Biochemist: How does the starting design, a 63-residue minibinder, sit on this lipocalin-like domain-containing protein from unclassified Gammaproteobacteria?

Target: MKTAAAALSRFSRALDHALMLCMLAWPLTAVGQTQTDAERLVGDYTLISYMTFPEAGPAVDMGYVGRLSYDRAGNMSGLGMPSGLPEREREAGSRLTGGFAYWGKVTVDDEKKVVIHHVEGSPLMPSWVGGDNIRSYEFEGDLLRLSIKNASGRTTATLTWRRL

Starting binder: SELVLVFDKITKRFYVVDEDDLDDVLRQLKNQYTMQGGDPDEVFEVFDNFDEETIKLSDEFQQ

Structural biologist: Mainly through its first helix. Binder Q28 and N31 hydrogen-bond to the target's Y64 and Y50, respectively, while binder M35 nestles against the target's Y50, F100 and W128. These structures and binding effects may be plausible, but all are computed, not measured.

Biochemist: What do R27M and Q36H, in that helix, do?

Structural biologist: The design scores about level with the start, so neither is kept. M27 still touches the target's M62 but loses V60. H36 stays against the target's W128 and hydrogen-bonds to N133 instead, perhaps an even trade.

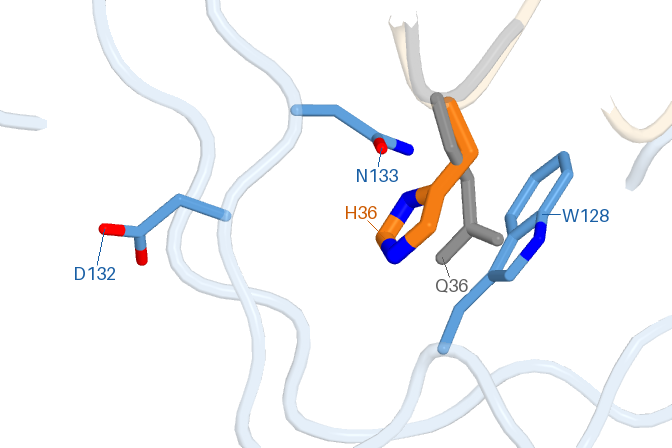
Q36H beside target W128, D132 and N133, with old side chains gray, new ones orange and target residues blue. These views use one predicted model apiece and draw its polar contacts as dashes; the text counts only contacts that most of the models share.

Biochemist: And Y15E, M35K and D39S?

Structural biologist: They are predicted to bind far worse, with no reliable placement. Y15 had touched the target's A92, and D39 had hydrogen-bonded to its N150. A charged K35 among the target's aromatic rings, near its R135, could be costly, though no change is isolated.

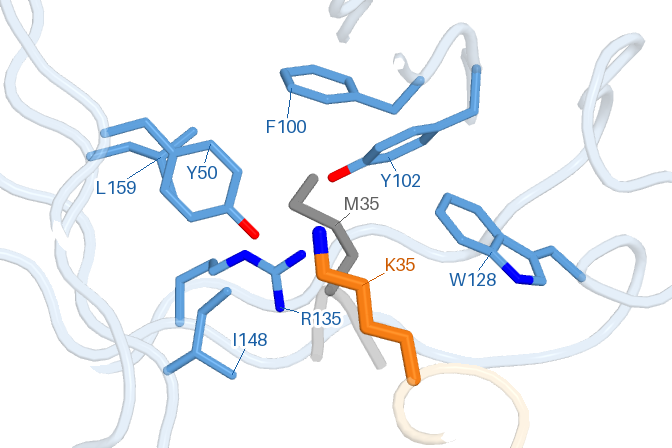
M35K overlaid on the earlier pose, near target Y50, F100, W128 and R135.

Biochemist: How about D24Q with D39M?

Structural biologist: That scores far below the start, and its position is uncertain. Neutral glutamine cannot keep D24's salt bridge to the target's R88, and methionine is a poor substitute for D39's hydrogen bond. Either loss might matter.

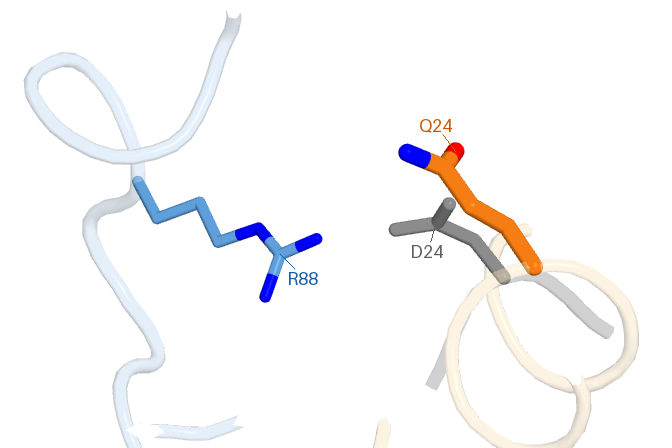
D24Q overlaid on the earlier pose, by target R88.

Biochemist: What of Y15H, D21S and G37P?

Structural biologist: The design is much less likely to bind, by the model, and finds no dependable pose. Y15's contact is again altered, while D21 had only grazed the target's R90. Proline may overconstrain the binder loop at G37, beside the target's I148 and K149.

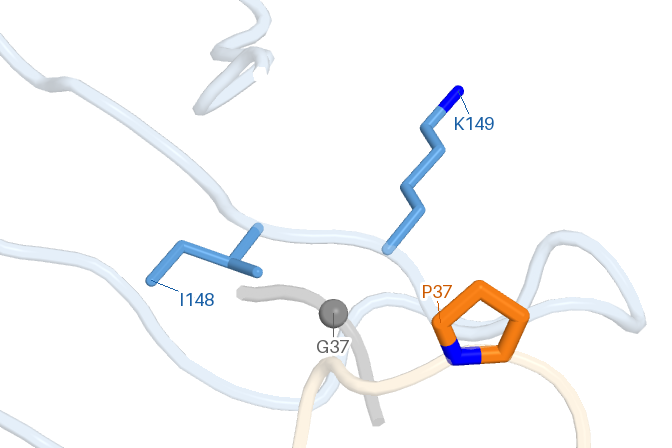
G37P overlaid on the earlier pose, near target I148 and K149.

Biochemist: And L29I, Q32E and M35E, all helical?

Structural biologist: These are expected to reduce affinity greatly, leaving the pose unresolved. L29 and Q32 had rested on the target's T97 and M125. Burying new carboxylates at 32 and 35 would mean stripping away their water, a plausible penalty.

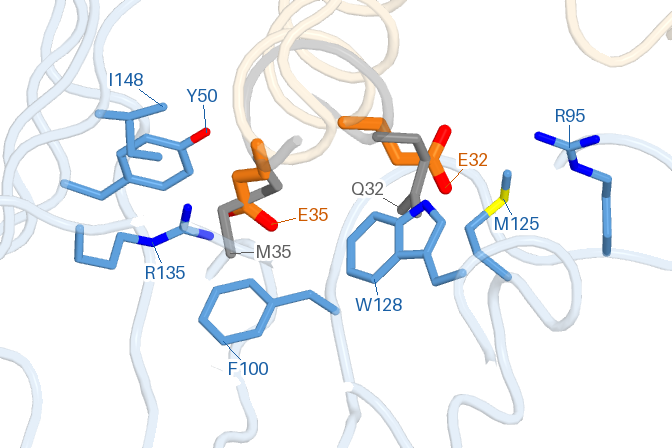
M35E and Q32E overlaid on the earlier pose, near target F100, M125 and W128.

Biochemist: What about T34I, G37N and G38K, where the helix ends?

Structural biologist: They are predicted to boost binding, and this becomes the working design. I34 gains a nonpolar contact with the target's T52. Where glycine hardly reached, N37's amide hydrogen-bonds to the target's R135 and the backbone of its I134 and K149. K38 only skims the target's N150. The new bonds may outweigh Q36's lost one to target W128, but the three changes share the credit.

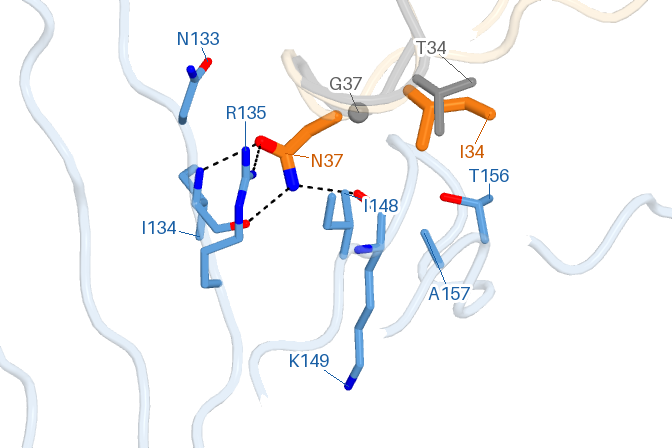
G37N and T34I among target I134, R135, I148 and K149.

Biochemist: From there, N31L, Q36Y and D41Y?

Structural biologist: The design is predicted to bind worse, and the binder shifts. Y36 spreads onto the target's Y102 and M125, and Y41 removes a like charge near its E55. However, L31 cannot keep N31's hydrogen bonds to the target's Y50 and G99 backbone. Added packing apparently does not compensate.

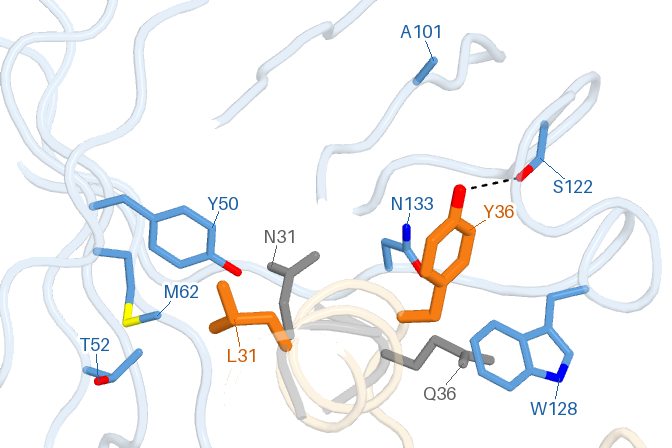
N31L and Q36Y near target Y50, M62, S122 and W128.

Biochemist: And N37Y with Q63E?

Structural biologist: The pair scores far below the working design, without a trustworthy pose. Q63, the binder's last residue, had no lasting contact, so suspicion falls on the bulky tyrosine displacing N37's hydrogen bonds.

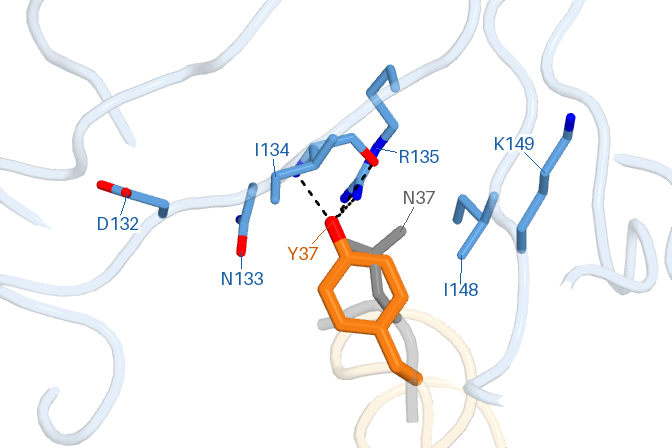
N37Y near target I134, R135 and K149.

Biochemist: What about N37R with Q62P?

Structural biologist: They are predicted to diminish binding sharply, and the placement is unclear. R37 would bring positive charge toward the target's R135. Proline could also distort the binder's second helix, where Q62's backbone had bonded to the target's R95.

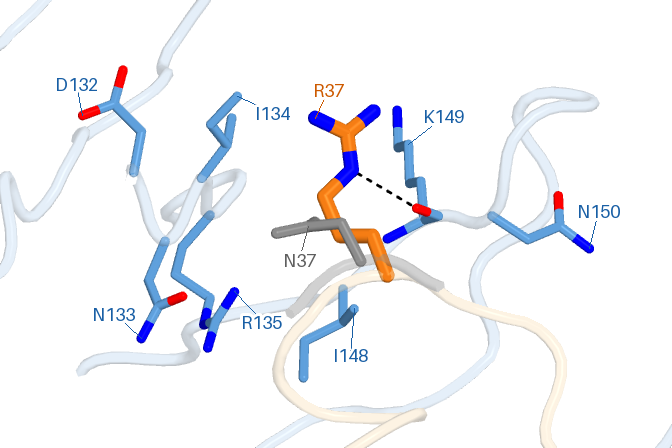
N37R near target I134, R135 and N150.

Biochemist: How do R13E and I34V fare?

Structural biologist: Expected affinity is about unchanged, so the working design stays. On the binder's second strand, E13 turns a like-charge encounter with the target's R95 into a salt bridge. The smaller V34 touches the target's I148 instead of T52, and binder N31 loses its bond to target G99. Gains and losses may cancel.

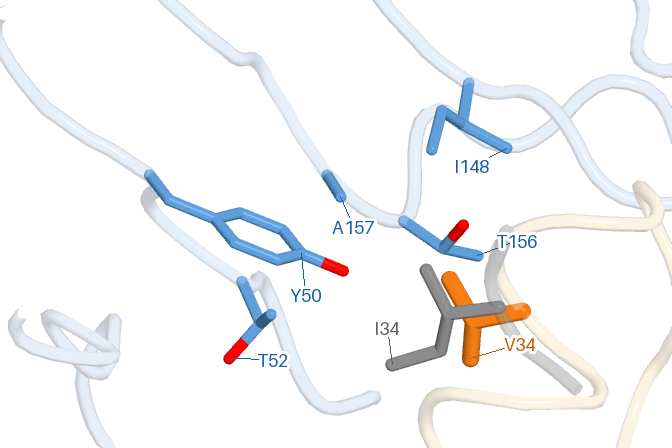
I34V among target Y50, T52 and I148.

Biochemist: And L3W, N31G and Q32V?

Structural biologist: That design is far less likely to bind, by the model, and has no settled position. L3 had merely brushed the target's R90. Glycine removes N31's hydrogen-bonding side chain, and both glycine and valine tend to weaken helices, which may compound the loss.

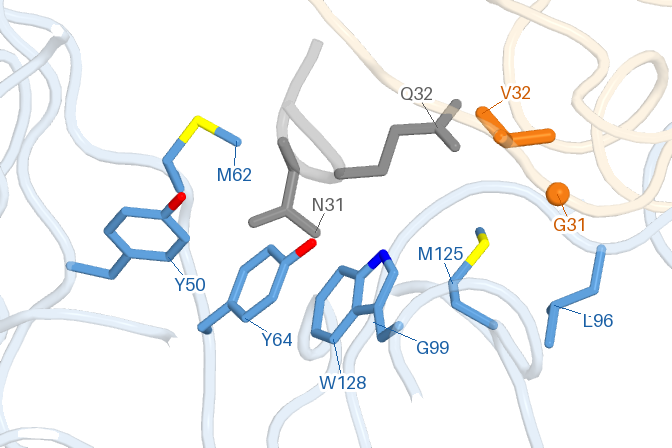
N31G and Q32V overlaid on the earlier pose, near target Y50, G99 and M125.

Biochemist: What happens with Q28M, K38L and D39Y?

Structural biologist: Predicted binding is much worse. M28 gives up the hydrogen bond to the target's Y64 and lies against its L96 and G98. L38 makes no lasting contact, Y39 reaches the target's T156, and binder N31 loses its bond to target G99. These contacts do not single out a cause.

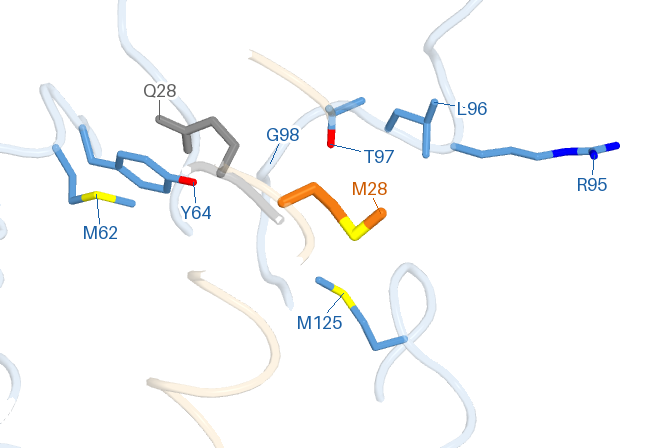
Q28M near target Y64, L96 and G98.

Biochemist: And L29N with K38A?

Structural biologist: They are expected to reduce affinity substantially, and the model cannot place the binder reliably. L29 had leaned on the target's T97, and the shorter, polar asparagine may fill that space poorly. K38 had little contact, though its replacement could contribute.

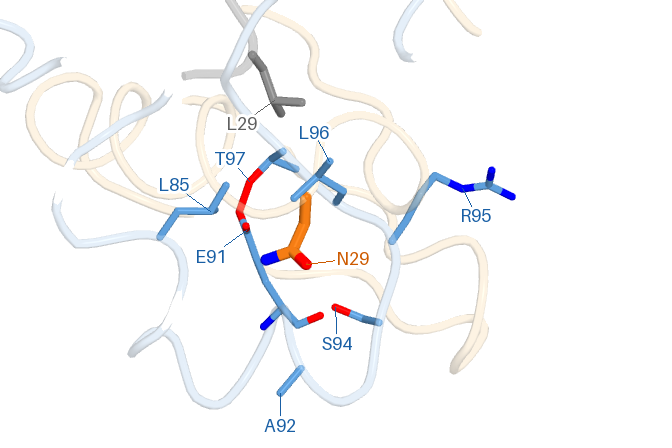
L29N overlaid on the earlier pose, near target R95, L96 and T97.

Biochemist: What of Q28T, L29Y and I34V?

Structural biologist: The design scores far below the working design. The short T28 no longer bonds to the target's Y64, Y29 only grazes its L96, and V34 loosens its contact too. Since I34V was tolerated earlier, the changes at 28 and 29 seem likelier causes.

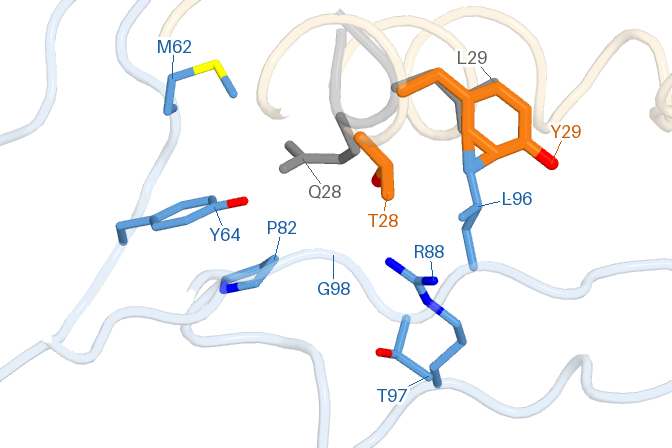
Q28T and L29Y near target Y64, L96 and T97.

Biochemist: And Q28M paired with R27K?

Structural biologist: That is predicted to bind about equally well, and is not kept. K27 hydrogen-bonds to the target's D61 backbone, M28 lies along its R88, L96, T97 and G98, and binder D41 gains a salt bridge to target R154. So Q28's hydrogen bond seems dispensable when other contacts compensate.

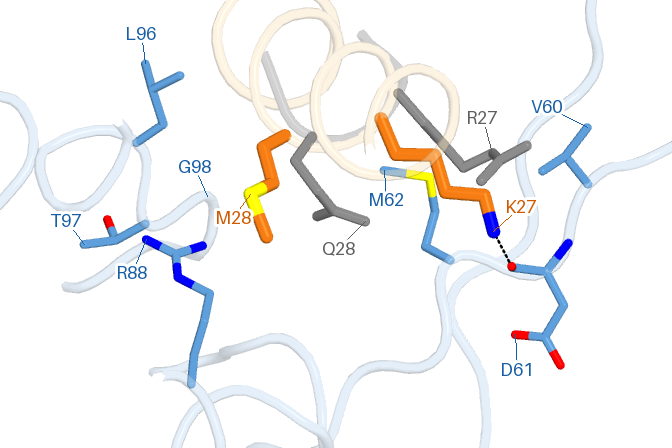
Q28M and R27K near target D61, M62, R88 and L96.

Biochemist: How about I34Q and N37W?

Structural biologist: They are predicted to diminish binding greatly, with no convincing pose. Q34 puts a polar group where isoleucine met the target's T52. Tryptophan, like tyrosine and arginine, is probably too large to reproduce N37's bonds to the target backbone.

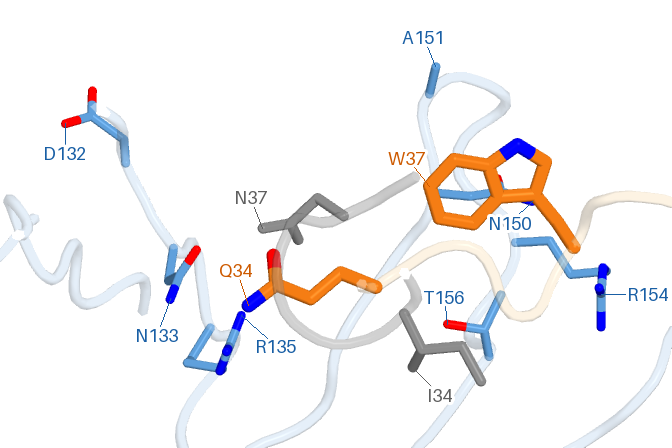
N37W and I34Q overlaid on the earlier pose, near target R135, N150 and T156.

Biochemist: And Q28D, N31W and Q62T?

Structural biologist: Expected affinity falls a long way. D28 trades the bond with the target's Y64 for a salt bridge to its R88, and T62 loses touch with its R95. W31, for all its size, only brushes the target's Y50 and M62. Losing N31's hydrogen bonds is again a plausible cause.

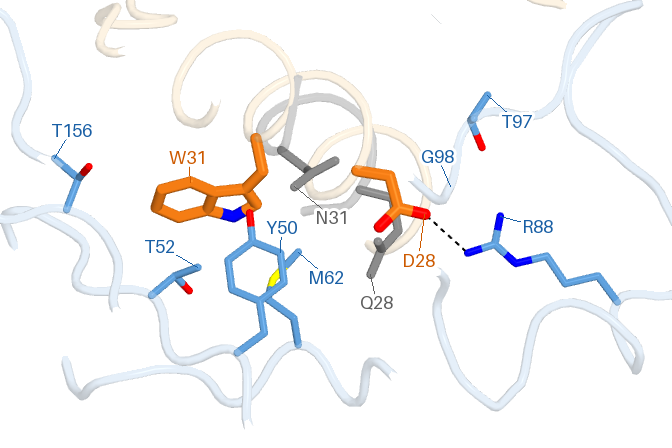
N31W and Q28D near target Y50, M62 and R88.

Biochemist: What do D18W, Q28E and F61Q do?

Structural biologist: The result scores about level with the working design, which stays. E28 has glutamine's length and keeps the hydrogen bond to the target's Y64, which may explain the tolerance. W18 settles against the target's R90 without evident net benefit, and position 61 remains out of steady contact.

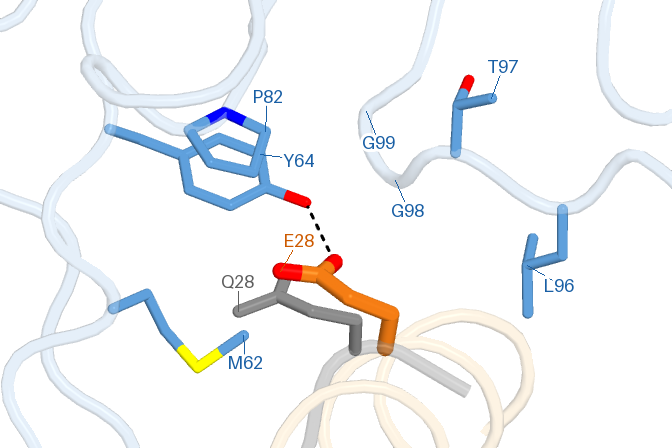
Q28E near target Y64, T97 and G98.

Biochemist: And Q32L with M35Q?

Structural biologist: They are expected to enhance affinity, and both are kept. Q32 had rested on the target's M125, and the hydrophobic L32 extends that contact to its R95 and W128. Q35 retains methionine's packing against the target's F100 and W128 while adding side-chain hydrogen bonds to its Y50 and R135. A neutral amide seems to suit this partly aromatic, partly polar site, though neither change is tested alone.

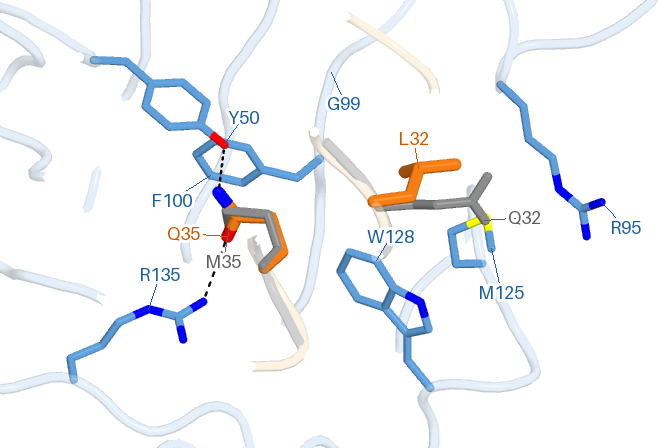
M35Q and Q32L among target Y50, F100, M125, W128 and R135.

Biochemist: Which design comes out best overall?

Structural biologist: That one, carrying Q32L, T34I, M35Q, G37N and G38K. It is predicted to bind far better than the start, with a confidently modelled interface.

Final binder: SELVLVFDKITKRFYVVDEDDLDDVLRQLKNLYIQQNKDPDEVFEVFDNFDEETIKLSDEFQQ

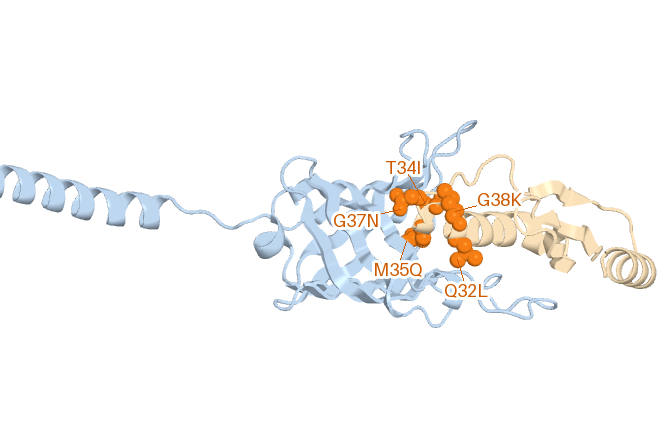
The final complex, target pale blue and binder pale orange, with side chains that differ from the start as orange spheres.

Biochemist: So what does this target want from a binder?

Structural biologist: The predictions favor a helix and adjoining loop presenting neutral amides: N31 toward the target's Y50 and G99, Q35 toward its Y50 and R135, and N37 toward its R135 and the backbone of I134 and K149. Between them, they favor leucine at 32 against the target's M125 and W128, and isoleucine or perhaps valine at 34 near its T52 and I148. Position 28 tolerates fairly long, unbranched-at-the-base side chains such as glutamine, glutamate or sometimes methionine. L29 and the D24 salt bridge to the target's R88 look worth preserving.

They disfavor charge at 35, bulky residues or proline at 37, and losing the amide at 31. Extra salt bridges or aromatic contacts at the edges bring no clear predicted gain. Because the changes come in groups, each of these preferences remains an inference.